User: Which surface of the large ribosomal subunit protein uL23, from Desulfurococcaceae, does this antibody Fv cover?

Target: MVLRAHTSEKATKLMDEENTISVIVDRRATKHDIKRFFEETFKVKVVKIRVLITSRGEKKAYIKLAPGYNARELATKLGIV

Starting Fv: VH: EVQLLESGPGLVKPSQTLSLTCTVSGGSILNDDYYWSWIRQHPGKGLEWIGYIYNPGIKNYNPSLKSRVAMSVDTSKNQFSLTLSSVTAADTAVYYCARGDLDTKGFDIWGQGTLVTVSS VL: DIQMTQSPSSLSASVGDRVTIACRASQSISSYLNWYQQKPGKAPKLLIYAASSLQSGVPSRFSGSGSGTDFTLTISSVRPEDFATYFCQQQYMEPSTFGQGTKVDIK

In silico complex, binder last:
Amino acid sequence: MVLRAHTSEKATKLMDEENTISVIVDRRATKHDIKRFFEETFKVKVVKIRVLITSRGEKKAYIKLAPGYNARELATKLGIV
Amino acid sequence: EVQLLESGPGLVKPSQTLSLTCTVSGGSILNDDYYWSWIRQHPGKGLEWIGYIYNPGIKNYNPSLKSRVAMSVDTSKNQFSLTLSSVTAADTAVYYCARGDLDTKGFDIWGQGTLVTVSS
Amino acid sequence: DIQMTQSPSSLSASVGDRVTIACRASQSISSYLNWYQQKPGKAPKLLIYAASSLQSGVPSRFSGSGSGTDFTLTISSVRPEDFATYFCQQQYMEPSTFGQGTKVDIK
């Protein structure tokens, strides 16, 4: 499901300012698959997922957590920060 | 301009169910940038978060109230509602509905509040 | 649950004074802290979100600082309309919790 962390200045700002974690996922994964995976694996609630395909053909997902859950803390558990 | 207004009975007898409705005007309850909450303020005390609902699929309640609380959305009326069962005098409070911003802006719009008194 | 403790419980200030209000969390909440103003008989009004970000339409004399467990709301020069009770709120984890409030009286 999750192939790797995505780290950048934009990803860090999203995490701190919009409660959003950035990850590279399997290109065949749907928003529903990603939501279910994160909610079940990390015991969080996800309110929004945006996906895009990068110029390198990778699927990047931006995963916004519900109030009461913390993107920076989740990123720490994932070894991103 | 988005406005929220609470409605419901101001007096409820012990052991009954408290029911409140929040009417949203000037904006859509389906706007996925926001979540919709109930907060109460006990007499002379601070604020207590009751729960929220986000775009009919997500509901979260304060664990201290979870067994007695239910929230729902009526999209056709642009309203969200709270029920609290088995009330006691400890549930006497001013009840606010509020809009929360998903980008961590907190509760940026509140209703005027409605006093609910639980008394025999 | 994360307990939010405000100090002082009340204070008095003259117009033009600098006022500071402290909020302490029982564990780290990073910067997930909001500040609200509440006037008698009215609903709370959001002043500050994310510890230090000023809500749109709020005067610049209000500012917030801190991270982790210790946070401060500052009013740089108190005006008569700032007579109110101020609450902090954490949104780091469920349940979201509020401080007990700080009443600011204008002399």

Model: It covers strand residues V47, K48 and K64, loop residues K45, P67, G68 and N70, and the helical E18 and E73. Antibody residues carry HC or LC for heavy or light chain, numbered sequentially along each; unlabelled residues are the target's. All structures and effects on binding here are computed, not measured, and may be mistaken. Each trial is compared with the baseline, the best design so far.

User: The first trial pairs HC I58->W with LC Q91->Y. What happens?

Model: HC I58, in CDR-H2, rests against K45 and V47, while LC Q91 has no lasting target contact. The pair scores below the baseline. No reliable pose emerges; the larger rings may crowd the site, but neither can be blamed alone.

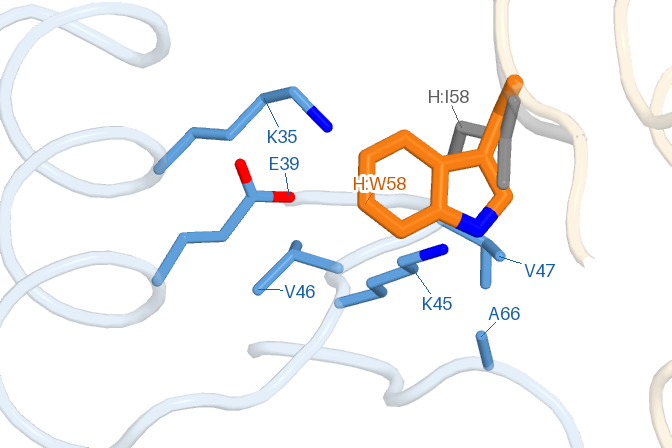
HC I58->W overlaid on the baseline pose near K45 and V47, with the old side chain gray, the new one orange and target residues blue. In every panel, a dashed line is a polar contact in that particular model; the text counts only contacts that most of the models share.

User: What about HC Y52->F, HC L102->Y and LC Y92->W?

Model: HC Y52 lies against P67, and HC L102, in CDR-H3, against V47, K64 and P67. LC Y92 meets N70 and hydrogen-bonds to E73. The combination is predicted to be damaging. Its placement is uncertain, so lost hydroxyls and added bulk are both possible causes.

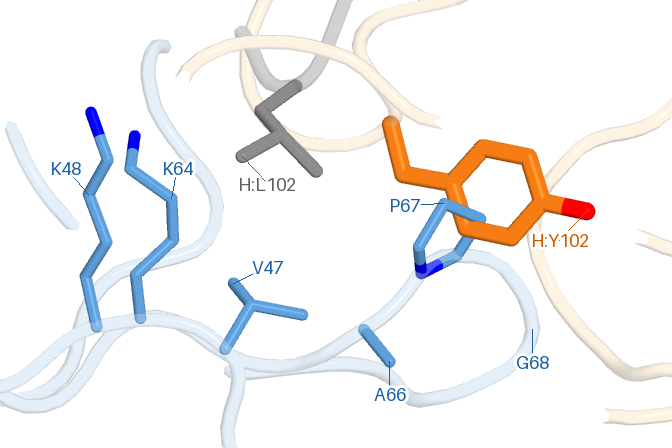
HC L102->Y overlaid on the baseline pose near V47, K64 and P67.

User: How does HC D103->S fare?

Model: This CDR-H3 aspartate forms a salt bridge with K64 but sits near the like-charged E18. Serine scores below it. The pose is unresolved, though losing the attraction to K64 plausibly outweighs any relief from E18.

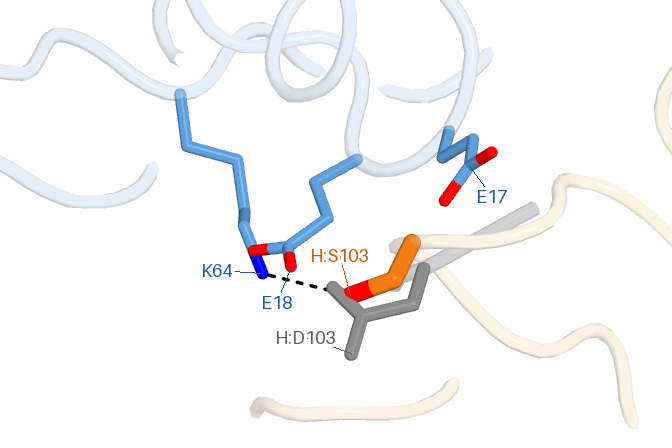
HC D103->S with E17, E18 and K64.

User: And reversing the charge, with HC D103->K?

Model: The same K64 salt bridge and E18 repulsion are at stake. This change is predicted to be damaging. With no dependable pose, I can only infer that a lysine facing K64 costs more than nearby glutamates repay.

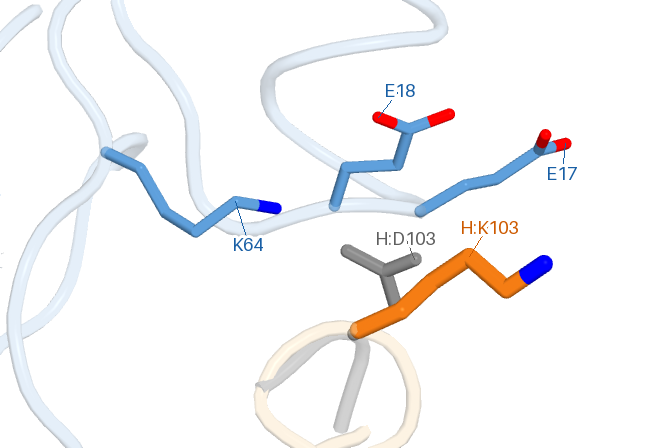
HC D103->K overlaid on the baseline pose beside E17, E18 and K64.

User: What does HC Y35->E do?

Model: HC Y35, in CDR-H1, leans on P67. The variant scores below the baseline and cannot be placed reliably. Aromatic rings stack well with proline, and a charged glutamate is probably a poor substitute.

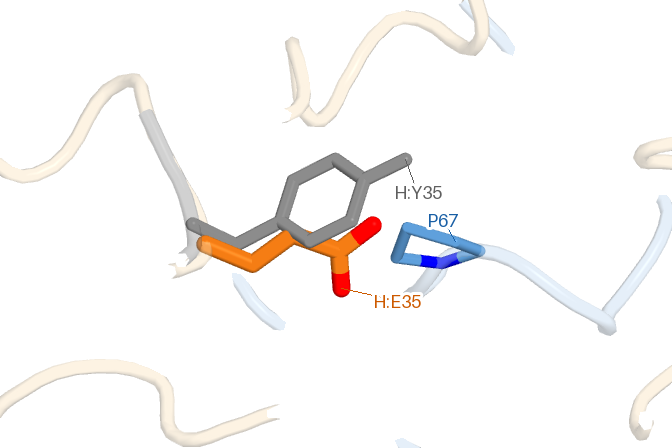
HC Y35->E overlaid on the baseline pose next to P67.

User: Suppose HC D33->N, HC D103->G and LC Y32->F come together.

Model: The aspartates pair with K48 and K64 respectively, and LC Y32 grazes M15, N19 and N70. The set is predicted to be tolerated, scoring about level, and is not kept.

The pose shifts: HC N33 hydrogen-bonds to K64, HC G103 skims D16 through N19, and LC F32 meets N70 and E73. HC D32 loses its backbone bond and packing with K48 but gains a salt bridge to K64, which may make up for the missing HC D103.

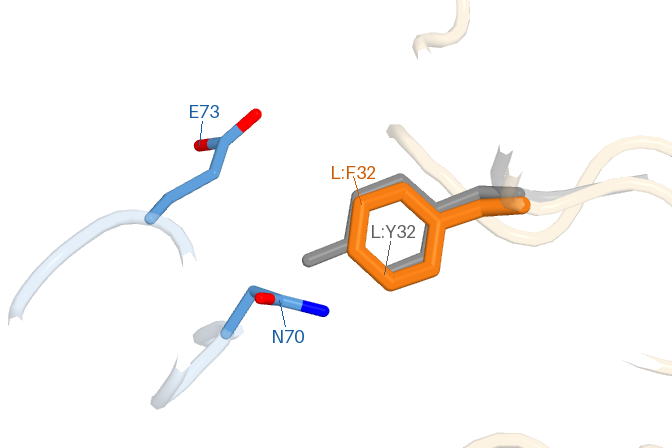
LC Y32->F near N70 and E73, with the old binder overlaid on the new pose.

User: How about HC Y54->R with HC L102->F?

Model: HC Y54 lies against V47 and hydrogen-bonds to its backbone; HC L102 touches V47, K64 and P67. Together the changes score below the baseline. No trustworthy pose results. Arginine may be unwelcome among the target's lysines, or phenylalanine too large.

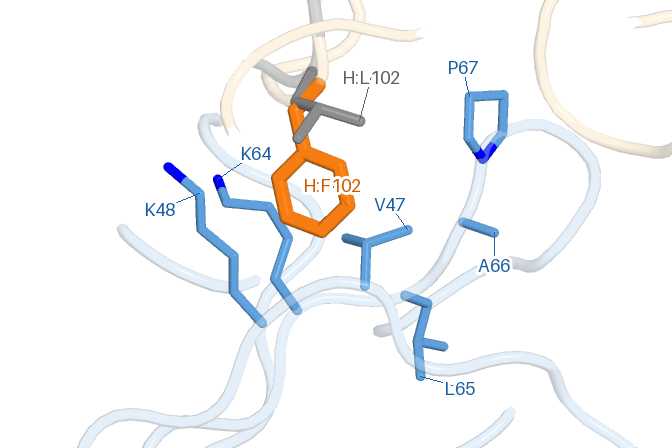
HC L102->F overlaid on the baseline pose near V47, K64 and P67.

User: And HC Y52->I alongside HC D103->K?

Model: These replace a ring against P67 and the partner of K64. The prediction is that they are damaging. The pose is uncertain, and since the lysine scores lower by itself, little can be learned about the isoleucine.

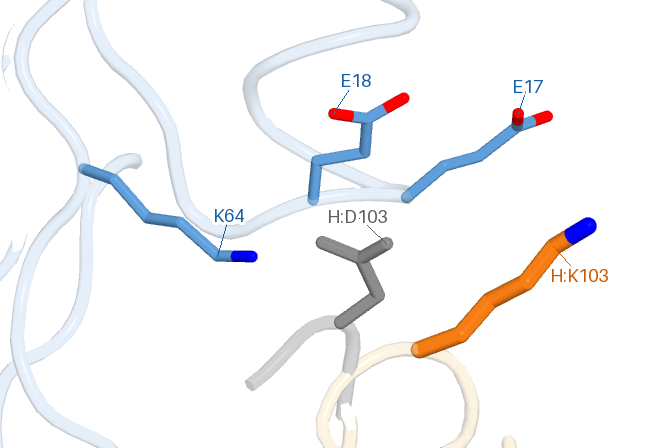
HC D103->K with E17, E18 and K64.

User: What comes of LC Y32->K?

Model: This CDR-L1 tyrosine only brushes M15, N19 and N70. Lysine scores above it and enters the baseline. It hydrogen-bonds to the D16 backbone, and a positive charge probably suits this acidic end of the helix.

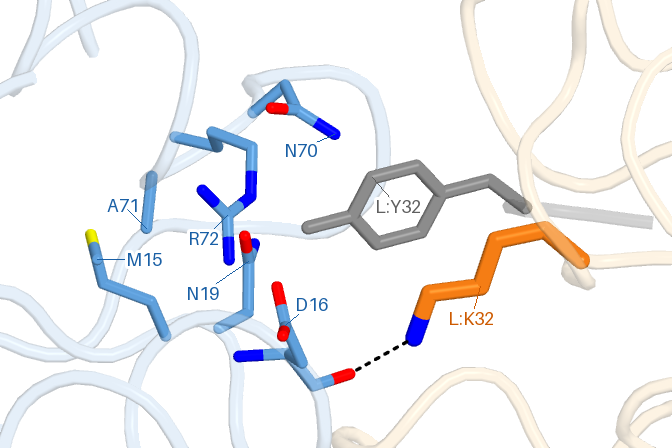
LC Y32->K near M15, D16, N19 and N70.

User: Does LC S30->T matter?

Model: LC S30 makes no regular contact with the target. The change is predicted to be tolerated, with about the same score, and is not adopted. Threonine stays clear of the target too, which likely explains the tie.

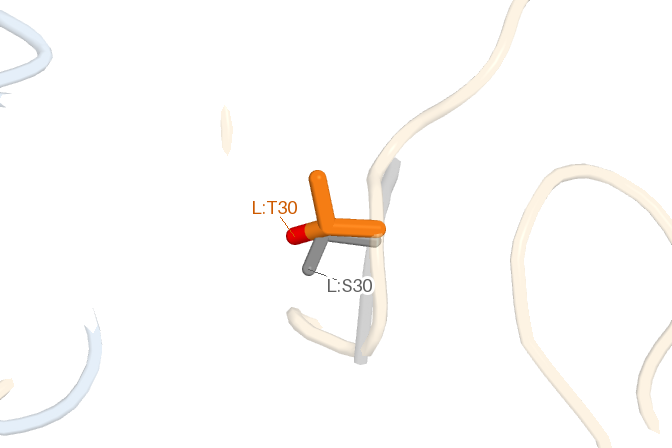
LC S30->T, with no target residue close enough to draw.

User: What about HC L102->I?

Model: The leucine spans V47, K64 and P67. Its isomer scores below the baseline. Isoleucine keeps only K64, and although HC T104 picks up P67, HC D32 and HC D33 lose their salt bridges to K48. Branching nearer the backbone may fit poorly and unsettle neighboring contacts.

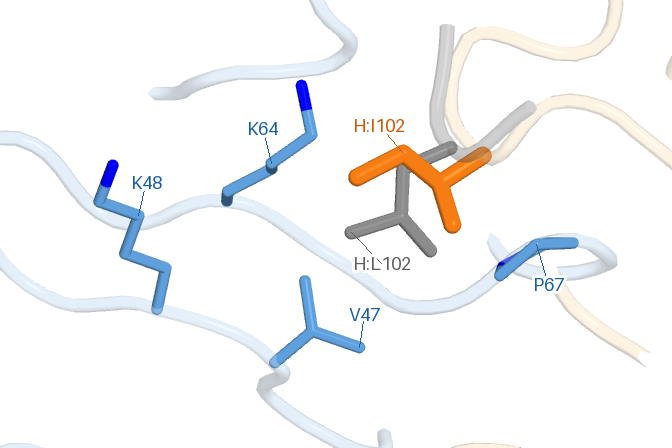
HC L102->I among V47, K48, K64 and P67.

User: How do LC K32->Y and LC E94->G fare together?

Model: LC K32 bonds to the D16 backbone, and LC E94, in CDR-L3, rests against G68. The pair scores far above the baseline and replaces it. The restored tyrosine also bonds to the D16 backbone, LC G94 makes a backbone-to-backbone hydrogen bond with G68, and LC Y92 and LC M93 gain packing against E73.

This design differs from the start only by LC E94->G, so the gain over the start belongs to glycine. Removing the side chain probably lets the two loops approach more closely.

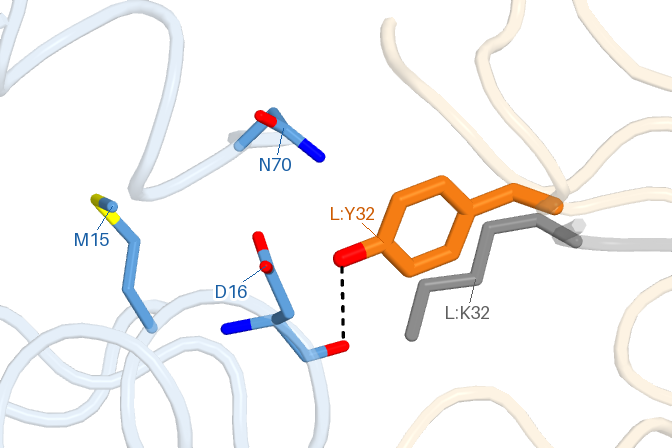
LC K32->Y near M15, D16 and N70.

User: What follows from HC D32->S, HC D103->K and LC G94->R?

Model: HC D32 holds K48 through packing, a salt bridge and a backbone hydrogen bond. HC D103 pairs with K64 while touching E18, and LC G94 bonds to G68. The trio is predicted to be damaging. The antibody binds differently in the model: HC S32 has no stable partner, HC K103 pairs with E73, and LC R94 grazes G79 and I80. Losing these anchors together may dislodge it.

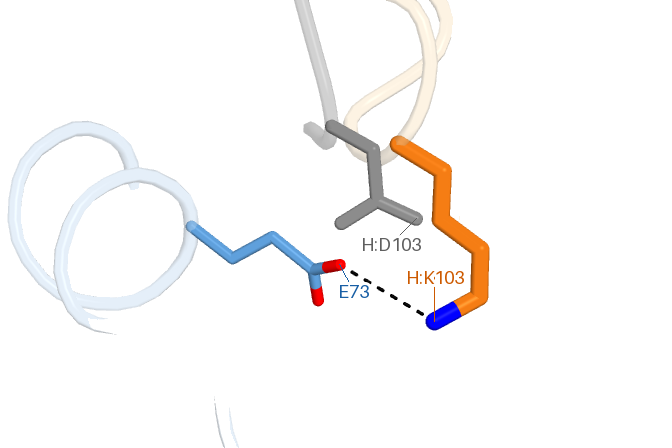
HC D103->K near E73, with the old binder overlaid on the new pose.

User: And HC D33->L, HC I58->Y and LC Y92->P?

Model: The old residues engage K48, then K45 and V47, then N70 and E73, respectively. This variant scores far below the baseline. It has no credible pose. A lost charge, a bulkier side chain and a loop-constraining proline could each contribute.

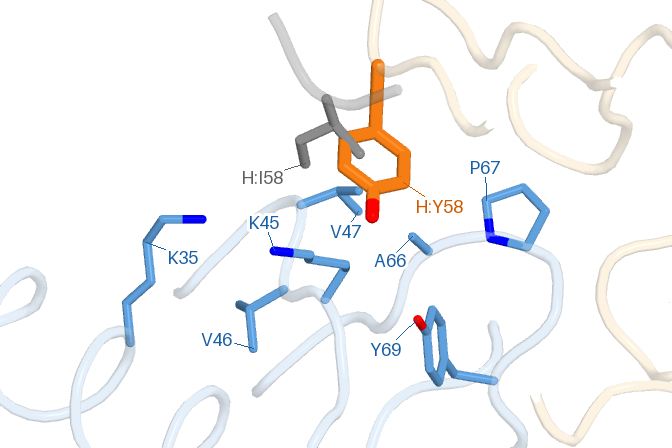
HC I58->Y near K45, V47 and P67.

User: What happens with HC D32->G and HC Y35->R?

Model: HC D32 grips K48, and HC Y35 covers P67. Replacing both is predicted to be strongly damaging. In a different pose, HC G32 makes no lasting contact, while HC R35 lies against T76 and bonds to the T76 and V81 backbones. These contacts apparently do not make up for the original ones.

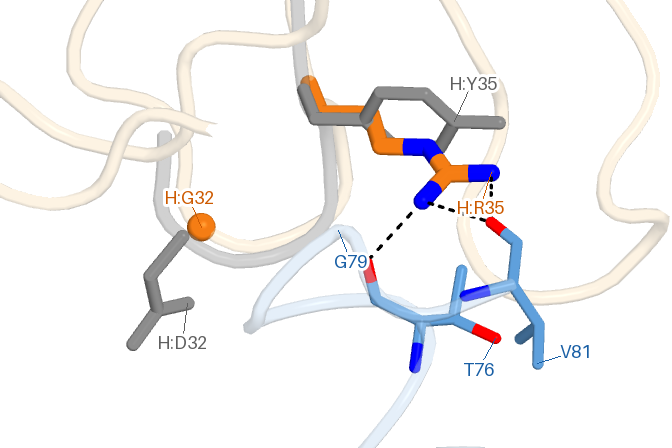
HC Y35->R and HC D32->G with T76, G79 and V81, the old binder overlaid on the new pose.

User: How about HC N60->L, HC K105->H and LC S30->T?

Model: HC N60 lies against K45 and hydrogen-bonds to it and to the P67 backbone; the other two have no steady partners. The set is predicted to be advantageous, and all three join the baseline.

HC H105 bonds to the E17 backbone, HC L60 skims P67 through Y69, and LC T30 brushes D16 and R72. HC L102 trades packing against K64 for a backbone hydrogen bond, and LC Y32 gains a bond to the M15 backbone and packing with D16. Packing is lost between HC D32 and K48, and between HC I58 and V47. A firmer hold on the helix may explain the gain, but no single change is isolated.

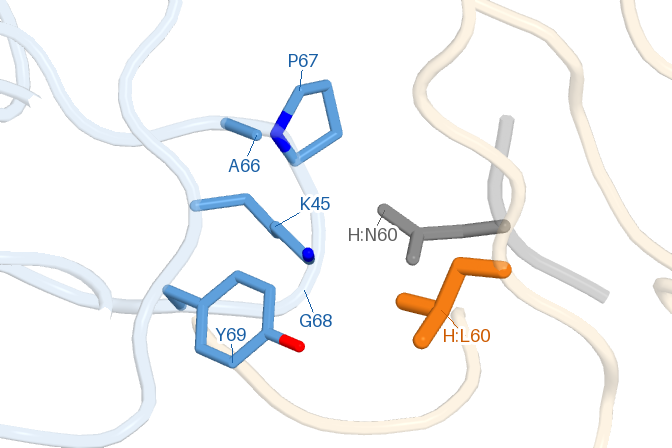
HC N60->L near K45, P67, G68 and Y69.

User: What of HC I29->V, HC G57->D and LC S53->N?

Model: None of these residues touches the target consistently. The changes are predicted to be tolerated, scoring about level, and the baseline stays. The replacements also make no steady contact, which probably accounts for it.

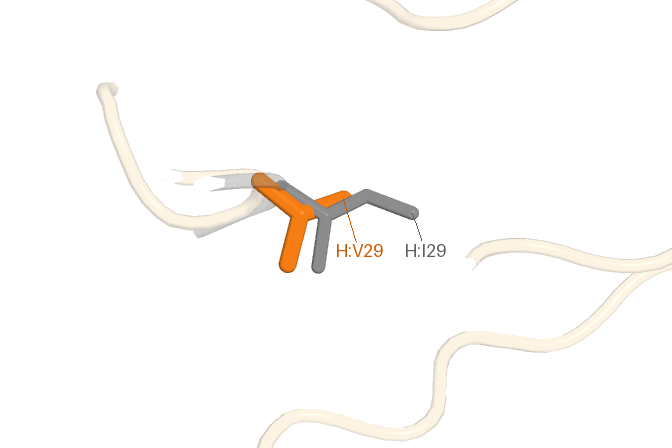
HC I29->V, with no target residue close enough to draw.

User: And HC L102->A?

Model: Here the leucine sits against V47 and P67, with a backbone hydrogen bond to K64. Alanine scores far below it. It merely grazes K64, and both the HC D33 salt bridge to K48 and the HC H105 bond to E17 disappear. The leucine seems to seat the surrounding interface as well as fill space.

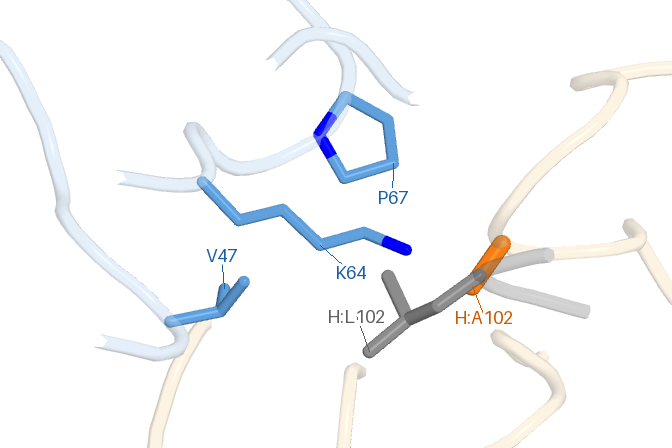
HC L102->A with V47, K64 and P67.

User: Which design is best overall?

Model: The one carrying HC N60->L, HC K105->H, LC S30->T and LC E94->G. It scores far above the start, with a confidently predicted interface.

Its sequence: VH: EVQLLESGPGLVKPSQTLSLTCTVSGGSILNDDYYWSWIRQHPGKGLEWIGYIYNPGIKLYNPSLKSRVAMSVDTSKNQFSLTLSSVTAADTAVYYCARGDLDTHGFDIWGQGTLVTVSS VL: DIQMTQSPSSLSASVGDRVTIACRASQSITSYLNWYQQKPGKAPKLLIYAASSLQSGVPSRFSGSGSGTDFTLTISSVRPEDFATYFCQQQYMGPSTFGQGTKVDIK

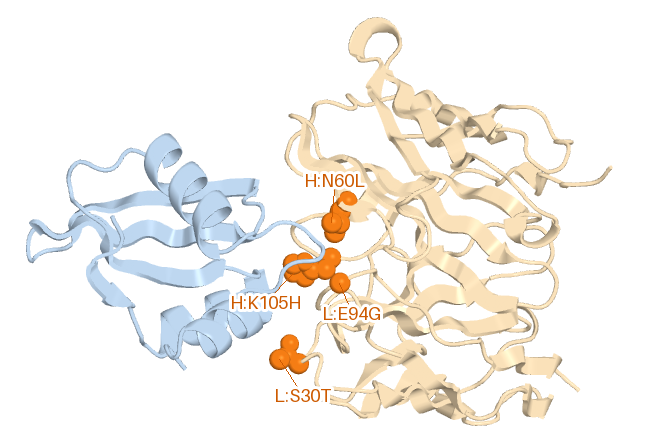
The final complex, with the target pale blue, the binder pale orange and side chains that differ from the start as orange spheres.

User: So what does this target want from a binder?

Model: The predictions favor a fitted nonpolar center with acidic partners for the lysines. Leucine at HC 102 covers V47 and P67, the tyrosines HC Y35 and HC Y52 meet P67, and HC Y54 and HC I58 rest against V47 and K45. HC D33 pairs with K48, and HC D103 with K64.

They also favor hydrogen bonds to the target's backbone: glycine at LC 94 against G68, tyrosine at LC 32 reaching M15, D16 and N19, and histidine at HC 105 reaching E17. LC Y92 and LC M93 cover the N70 and E73 edge.

They disfavor shrinking or reshaping HC L102, putting a charge at HC 35, and leaving K64 without an acidic partner. Larger aromatics at HC 58 and HC 102 also look unpromising, though they appear only alongside other changes.